Biochemist: How does the starting antibody Fv sit on its target, a DUF4936 domain-containing protein from Betaproteobacteria?

Target: MPADDSSLKHYFIYYRIRDGVDVDDAHASVRNMQLALGKMTGVVGRLFVRDHEDTTWMEVYDGVADTGAFEQALREGVGQHGLEGIIQPGSARHMECFVECV

Starting design: VH: QVQLQQSGPRLVRPSQTLSLTCAISGDSVSKQYVSWSWIRQSPSRGLEWLGRTMYQKRWQNDYAVSVKSRITVNPDTSRNQFTLQLNSVTPEDTALYYCARYSPKDFNLSYYFDYWGQGTLVTVSS VL: QSALTQPASVSGSPGQSITISCTGTSSDVGSLHYVSWYQQHPDKAPKVLLYEVSKRASGVSSRFSGSKSGNTASLTISGLQAEDQADYHCSSVTSSNTWVFGGGTKLTVL

Co-folded model of the target and the binder:
Amino acid sequence: MPADDSSLKHYFIYYRIRDGVDVDDAHASVRNMQLALGKMTGVVGRLFVRDHEDTTWMEVYDGVADTGAFEQALREGVGQHGLEGIIQPGSARHMECFVECV
Amino acid sequence: QVQLQQSGPRLVRPSQTLSLTCAISGDSVSKQYVSWSWIRQSPSRGLEWLGRTMYQKRWQNDYAVSVKSRITVNPDTSRNQFTLQLNSVTPEDTALYYCARYSPKDFNLSYYFDYWGQGTLVTVSS
Amino acid sequence: QSALTQPASVSGSPGQSITISCTGTSSDVGSLHYVSWYQQHPDKAPKVLLYEVSKRASGVSSRFSGSKSGNTASLTISGLQAEDQADYHCSSVTSSNTWVFGGGTKLTVL
Repeated sequence: MPADDSSLKHYFIYYRIRDGVDVDDAHASVRNMQLALGKMTGVVGRLFVRDHEDTTWMEVYDGVADTGAFEQALREGVGQHGLEGIIQPGSARHMECFVECV
Repeated sequence: QVQLQQSGPRLVRPSQTLSLTCAISGDSVSKQYVSWSWIRQSPSRGLEWLGRTMYQKRWQNDYAVSVKSRITVNPDTSRNQFTLQLNSVTPEDTALYYCARYSPKDFNLSYYFDYWGQGTLVTVSS
Repeated sequence: QSALTQPASVSGSPGQSITISCTGTSSDVGSLHYVSWYQQHPDKAPKVLLYEVSKRASGVSSRFSGSKSGNTASLTISGLQAEDQADYHCSSVTSSNTWVFGGGTKLTVL
């Protein structure tokens, strides 16, 4: 196996949605950010909601090679698309980064 | 197990700076997404949140509007503690001061003040 | 001027149920979806009972329950016991990323 495959990072970003937010508008904002990020970085994002509980969302970004460039682009996209404004006040966008088990 | 141990003077003169310290054991002041807060209590105002510091790649501070011009909350990673500085105190700042942790409790991102210091009664008088 | 209003006191007899209200007084606290409730015995720090309206913290008796309607959250204590005599505080986060507490309610068990 090439060593480059073992270095790929997978990002999981999860958070609670702000009380009273327009869910359709918030969903569109995240998807628009993910589209822009994908065009810039080549990394395709996906968006999930917790099963049986609809206030917890998770963004997933698989197979990231250049983690520095990706995290910078993600941070800028979050700002440009106002995504800090859709989460519960006093909380945060939680980010976890994993590598695949072999 | 998390413990918050407070220290600082109990008597402060008007116009001086009130300084309190909250030492943390069983956790880290720089643990991501955890808010470290100061909260005070008096008979006339009840519980009053003053401010917090939180680490998320950078330090973020938020302060109550009523004290924003006079308050600073500082983390100290080397001593694993955080401090309150409240400038230009008056007798209305007389209160029982608590530090408290506001932390997500599980994957459901359940946040509440789960650990509190023992409290420090601070009197502001001549 | 708290953004959350609670009655100053409530009372009940052992075995009864009582309810303590917490009403948002400004748009900054919204509909209280993330409201928490704290119990405080004399000379002790507050201890969390409920979070997110109705979820009980670990070790909290099922006699404590919570609800909300509109801008008002409620804490209900059923089967009132002498040790329930304490102060009770609601708390929420404002839209400007700050925390607020209600003025507190003193519960007396007769």

Structural biologist: The structures are computed rather than measured, so every binding effect is a prediction. Numbering runs sequentially along each chain. Heavy-chain CDR3 lies against the target's strands around Tyr14, Arg16 and His94, while the light chain meets Arg16 and the loops carrying Asp19 and Gln88 to Gly90.

Biochemist: The first step is light-chain N97D, where asparagine hydrogen-bonds to the target's Gly90 backbone. What happens?

Structural biologist: It ties with the starting design, which remains the reference, our best so far. Aspartate keeps that bond and rests against target Pro89, so its similar shape probably suffices.

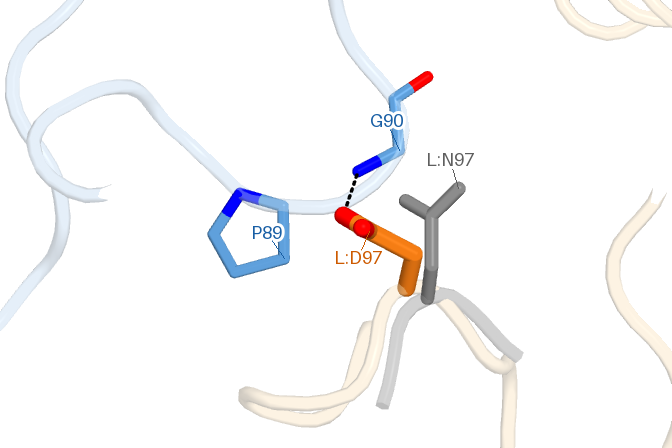
Light-chain N97D beside Pro89 and Gly90, with the old side chain gray, the new one orange and target residues blue. Here and below, any dashes link polar atoms that lie close in one sampled model; some don't hold up in repeat predictions, and the text doesn't count them.

Biochemist: What about heavy-chain R52E? That CDR2 arginine only grazes target Gly90.

Structural biologist: The variant underperforms in silico and yields no reliable pose. So faint a contact doesn't explain the loss.

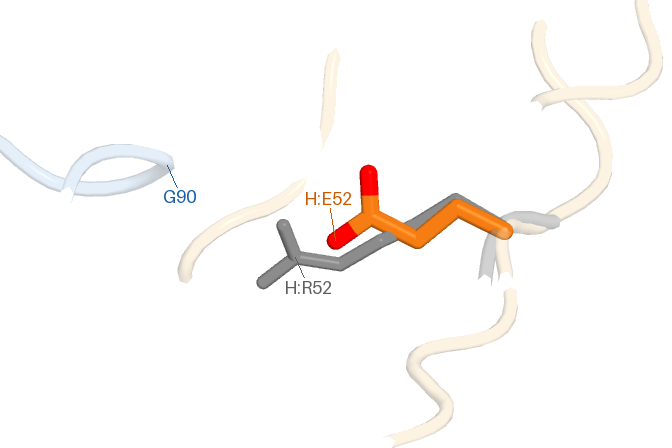
Heavy-chain R52E near target Gly90, overlaid on the reference pose.

Biochemist: And heavy-chain L109H + light-chain Y34L? The leucine nestles among target Tyr14, Tyr15, Arg16 and His94; the tyrosine contacts target Arg16 and Gln88 and bonds to the Ile17 backbone.

Structural biologist: Together they underperform, and the complex can't be placed with confidence. Polar histidine may suit that patch poorly, and leucine lacks tyrosine's hydroxyl, but their effects can't be separated.

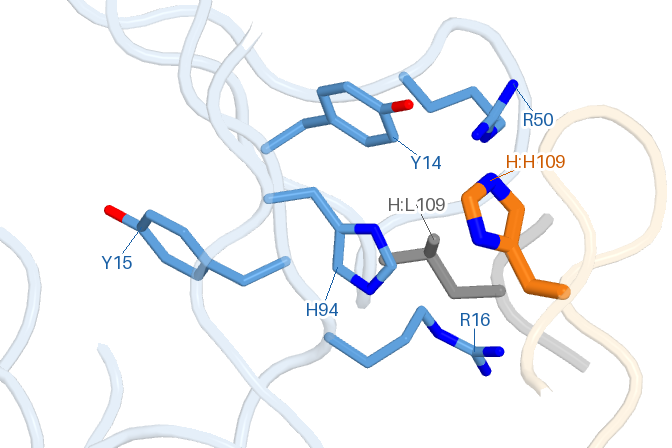
Heavy-chain L109H overlaid on the reference pose, among target Tyr14, Tyr15, Arg16 and His94.

Biochemist: Light-chain His33, in CDR1, leans on target Asp19 and bonds to it through its own backbone. What does H33S do?

Structural biologist: It outperforms in silico and becomes the reference. Serine still touches Asp19 and now bonds through its side chain; a small hydroxyl probably suits that carboxylate. Neighboring light-chain Tyr34 shifts its bond from the target's Ile17 backbone to Asp19's and picks up Pro89.

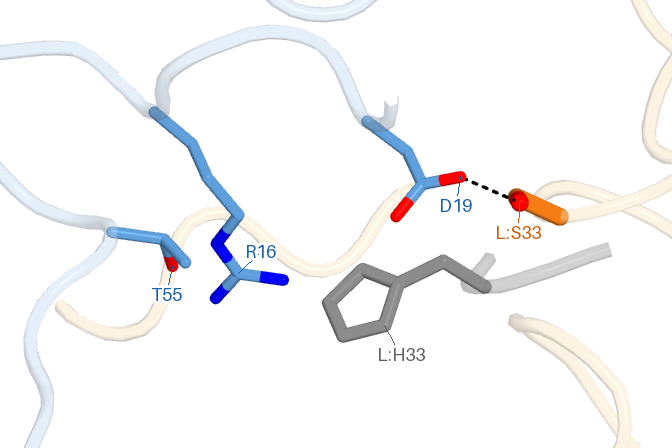
Light-chain H33S with target Arg16, Asp19 and Thr55.

Biochemist: Heavy-chain Asn108 uses its backbone to bond to target Arg16. How does N108G fare?

Structural biologist: This replacement underperforms. The backbone bond moves to target His94, heavy-chain Phe107 and Leu109 both leave target Tyr14, and Phe107 loses its bond to target Arg50. Glycine's flexibility may let the loop slip.

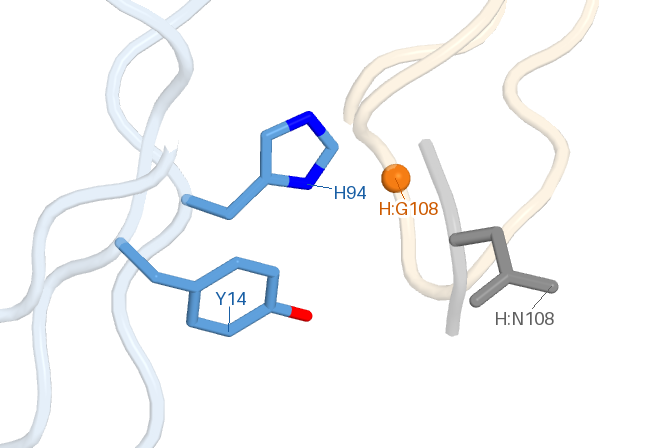
Heavy-chain N108G near target Tyr14 and His94, with the old binder overlaid on the new pose.

Biochemist: And light-chain Y34N? The tyrosine now touches target Gln88 and Pro89 and bonds to the Asp19 backbone.

Structural biologist: It underperforms by a wide margin, without a trustworthy pose. Asparagine is probably too short to span those two loops.

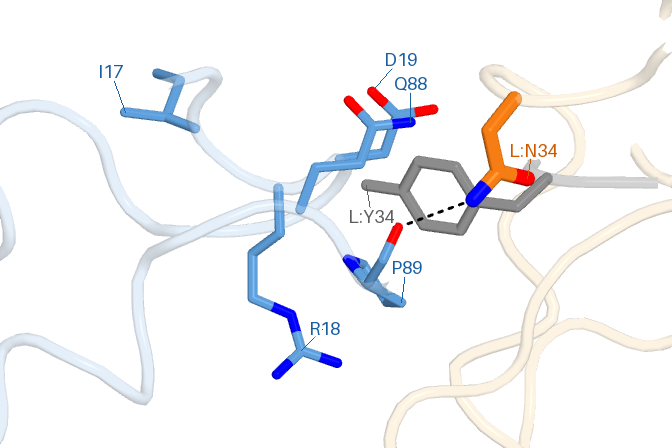
Light-chain Y34N with target Ile17, Asp19, Gln88 and Pro89.

Biochemist: Next comes heavy-chain P104Q + F107W. The proline touches target His94; the phenylalanine lies against target Tyr14, Arg50 and Met58.

Structural biologist: The pair underperforms in silico. Glutamine retains His94, and tryptophan keeps Tyr14 and the backbone bond to Arg50, but no longer packs against Arg50 or Met58. Either the larger ring or the loss of proline's rigidity could be responsible.

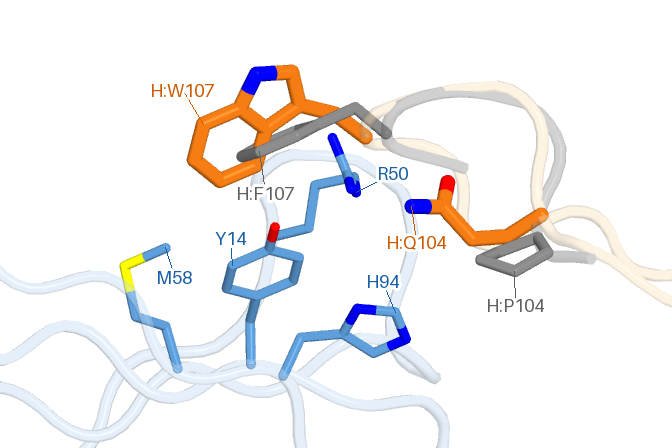
Heavy-chain P104Q + F107W with target Tyr14, Arg50, Met58 and His94.

Biochemist: What of heavy-chain N108D + light-chain N97K, whose asparagines bond to target Arg16 and Gly90, respectively?

Structural biologist: That step underperforms heavily. No dependable pose emerges, so contacts can't explain it, and neither replacement can be blamed alone.

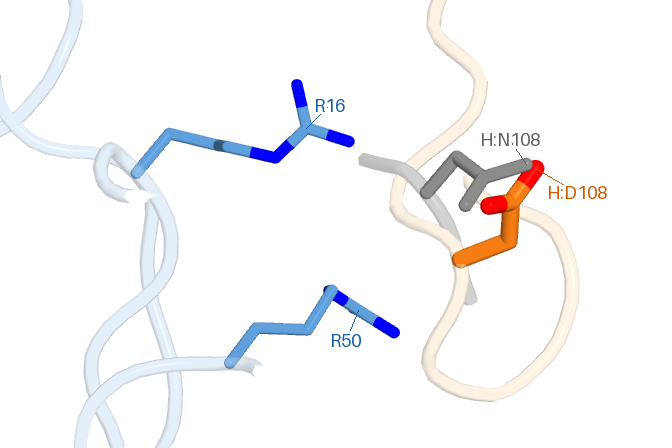
Heavy-chain N108D beside target Arg16 and Arg50.

Biochemist: How about heavy-chain K57D + light-chain L32T? The lysine forms a salt bridge with target Glu71; the leucine has no consistent target contact.

Structural biologist: This combination outperforms, and both replacements join the reference. Aspartate gives up the bridge and merely brushes target Arg75. Threonine hydrogen-bonds to target Gln88, as light-chain Ser33 now does, though light-chain Tyr34 loses Asp19 and Pro89. The new polar bonds may outweigh the losses, but neither replacement is tested alone.

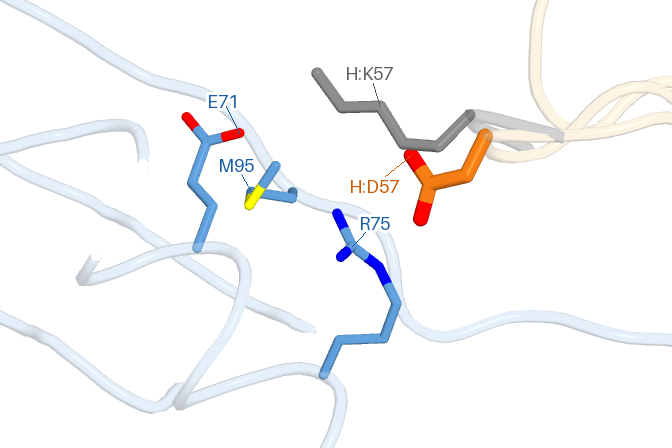
Heavy-chain K57D with target Glu71, Arg75 and Met95.

Biochemist: Heavy-chain Arg58, in CDR2, has no lasting contact with the target. What follows from R58G?

Structural biologist: It performs about equally, so the reference keeps arginine. Glycine makes no lasting contact either, suggesting this side chain matters little to the interface.

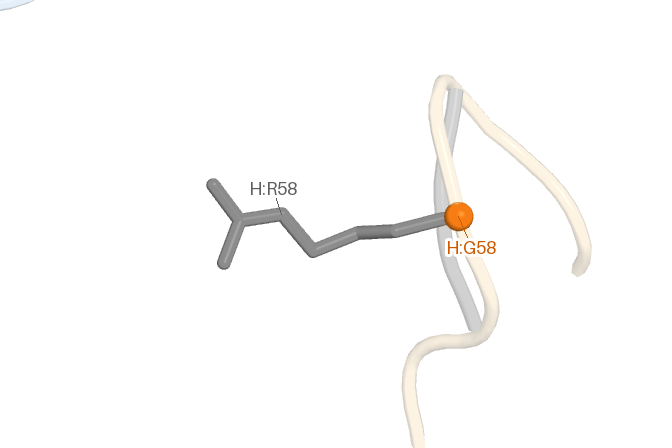
Heavy-chain R58G, with no target residue close enough to draw.

Biochemist: And heavy-chain M54Y, in the same loop and likewise without a regular target partner?

Structural biologist: In silico it outperforms, and is carried forward. Tyrosine finds no regular partner either. Elsewhere, heavy-chain Tyr111 gains a bond to the target's Ala92 backbone, heavy-chain Tyr33 leaves Ala92, and light-chain Ser33 loses its side-chain bond to Gln88. The benefit may be indirect; the contacts don't settle it.

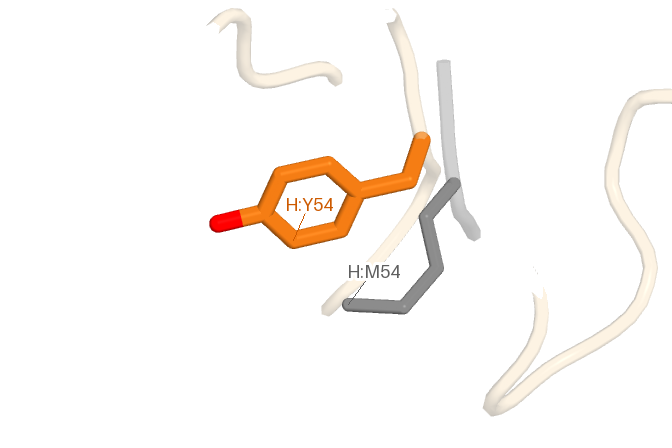
Heavy-chain M54Y, with no target residue within drawing range.

Biochemist: Light-chain Asn97 still bonds to the target's Gly90 backbone. What about N97Y?

Structural biologist: It greatly underperforms. Tyrosine bonds to target Arg18 and touches Pro89, but the Gly90 bond disappears, as does light-chain Ser33's side-chain bond to Asp19. Since aspartate is tolerated, this CDR3 site seems to prefer a compact partner for Gly90.

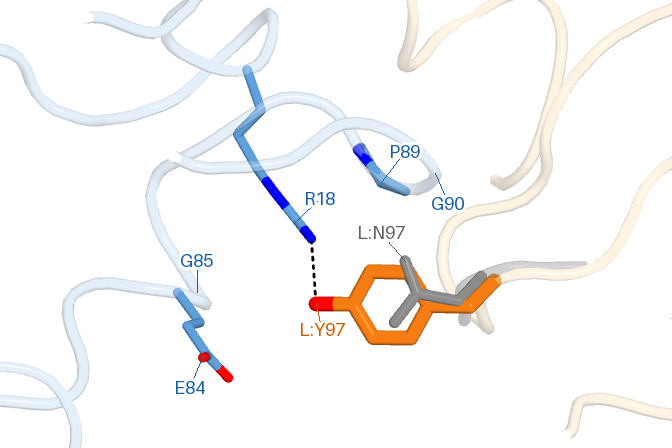
Light-chain N97Y near target Arg18, Pro89 and Gly90.

Biochemist: Heavy-chain Asn108 now bonds to target Arg50 as well as Arg16. How does N108F compare?

Structural biologist: Phenylalanine underperforms. It preserves the backbone bond to Arg16 but trades the Arg50 hydrogen bond for packing. Taken with glycine and the paired aspartate, that suggests a neutral amide fits here.

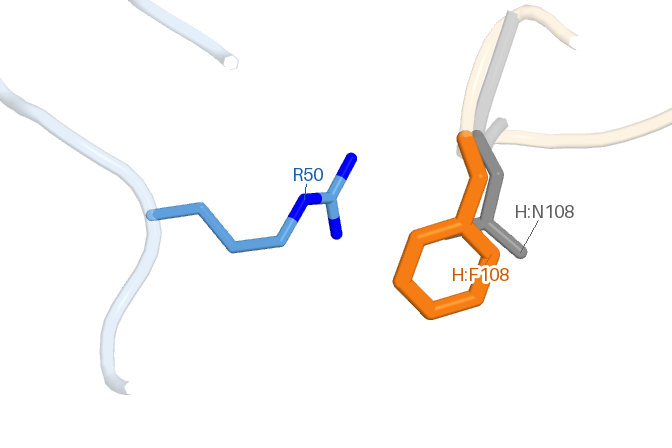
Heavy-chain N108F beside target Arg50.

Biochemist: And light-chain S33K, where serine holds target Asp19 through both backbone and side chain?

Structural biologist: The variant underperforms in silico. Lysine makes a salt bridge with Asp19 but also approaches positively charged target Arg16, and that repulsion may outweigh the attraction.

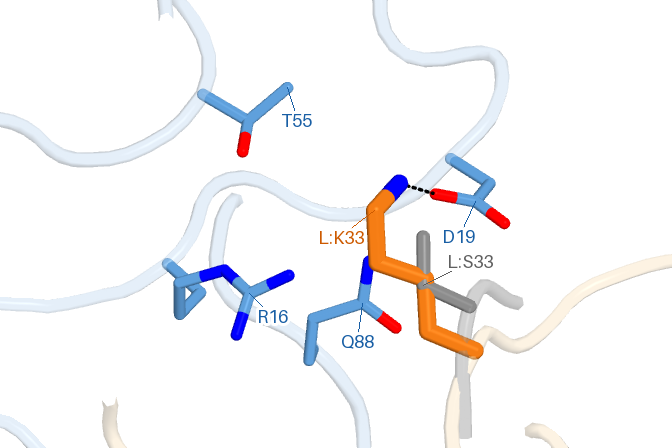
Light-chain S33K with target Arg16, Asp19 and Gln88.

Biochemist: What does light-chain Y34N do in this reference, where tyrosine only rests against target Gln88?

Structural biologist: Again it underperforms severely. Asparagine maintains no contact with the target, which suggests the ring's reach matters even without a hydrogen bond.

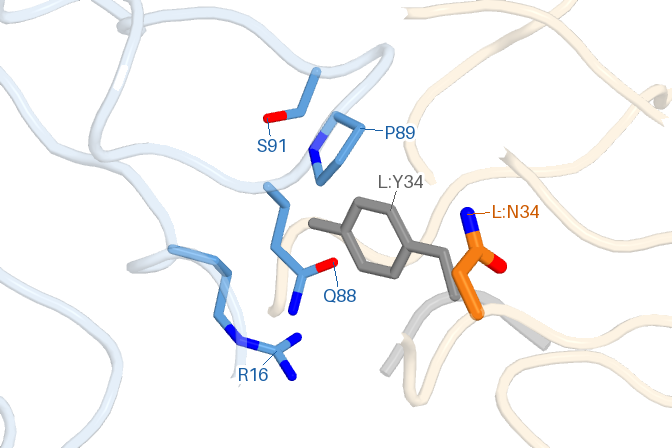
Light-chain Y34N with target Arg16, Gln88, Pro89 and Ser91.

Biochemist: And light-chain E52R + S95W? The CDR2 glutamate forms a salt bridge with target Arg16; the CDR3 serine skims target Arg18 and Pro89.

Structural biologist: They underperform by a large margin. Arginine puts positive charge beside Arg16, while tryptophan still only skims its neighbors. Packing against target Met58 and bonds to Ala92 and Asp19 are also lost. Charge reversal is a plausible cause, though it isn't isolated.

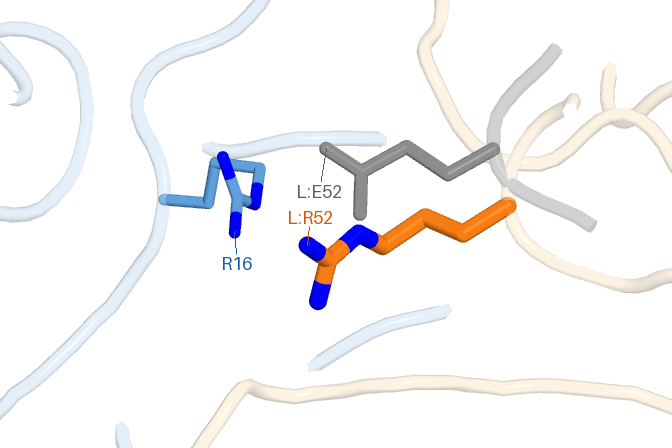
Light-chain E52R beside target Arg16.

Biochemist: Which design ranks highest overall?

Structural biologist: The one carrying heavy-chain M54Y + K57D and light-chain L32T + H33S. It far outperforms the start in silico, with a confidently predicted interface.

Its sequence: VH: QVQLQQSGPRLVRPSQTLSLTCAISGDSVSKQYVSWSWIRQSPSRGLEWLGRTYYQDRWQNDYAVSVKSRITVNPDTSRNQFTLQLNSVTPEDTALYYCARYSPKDFNLSYYFDYWGQGTLVTVSS VL: QSALTQPASVSGSPGQSITISCTGTSSDVGSTSYVSWYQQHPDKAPKVLLYEVSKRASGVSSRFSGSKSGNTASLTISGLQAEDQADYHCSSVTSSNTWVFGGGTKLTVL

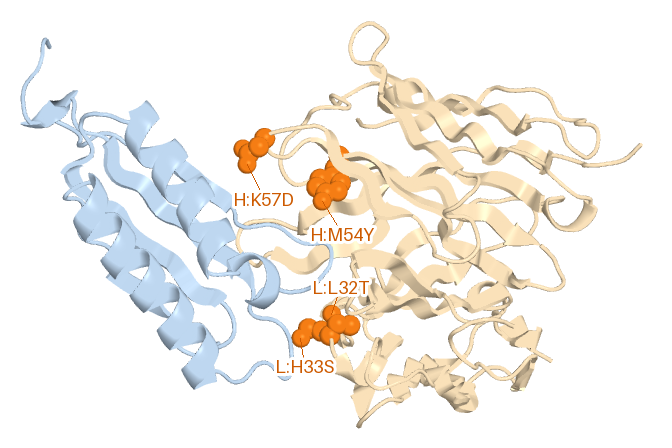
The final complex, with the target pale blue, the binder pale orange and side chains that differ from the start as orange spheres.

Biochemist: So what does this target want from a binder?

Structural biologist: Along its strands, the predictions favor hydrophobic packing from heavy-chain Pro104, Phe107 and Leu109, with heavy-chain Tyr33 and Tyr111 around target His94 and heavy-chain Asn108 bonding to target Arg16 and Arg50. At its loops, they favor small hydroxyl groups at light-chain positions 32 and 33 for target Gln88 and Asp19, the ring of light-chain Tyr34, and asparagine or aspartate at light-chain 97 for target Gly90. They also favor keeping acidic light-chain Glu52 opposite target Arg16, and avoiding added positive charge near that arginine, glycine or phenylalanine at heavy-chain 108, and bulk at light-chain 97.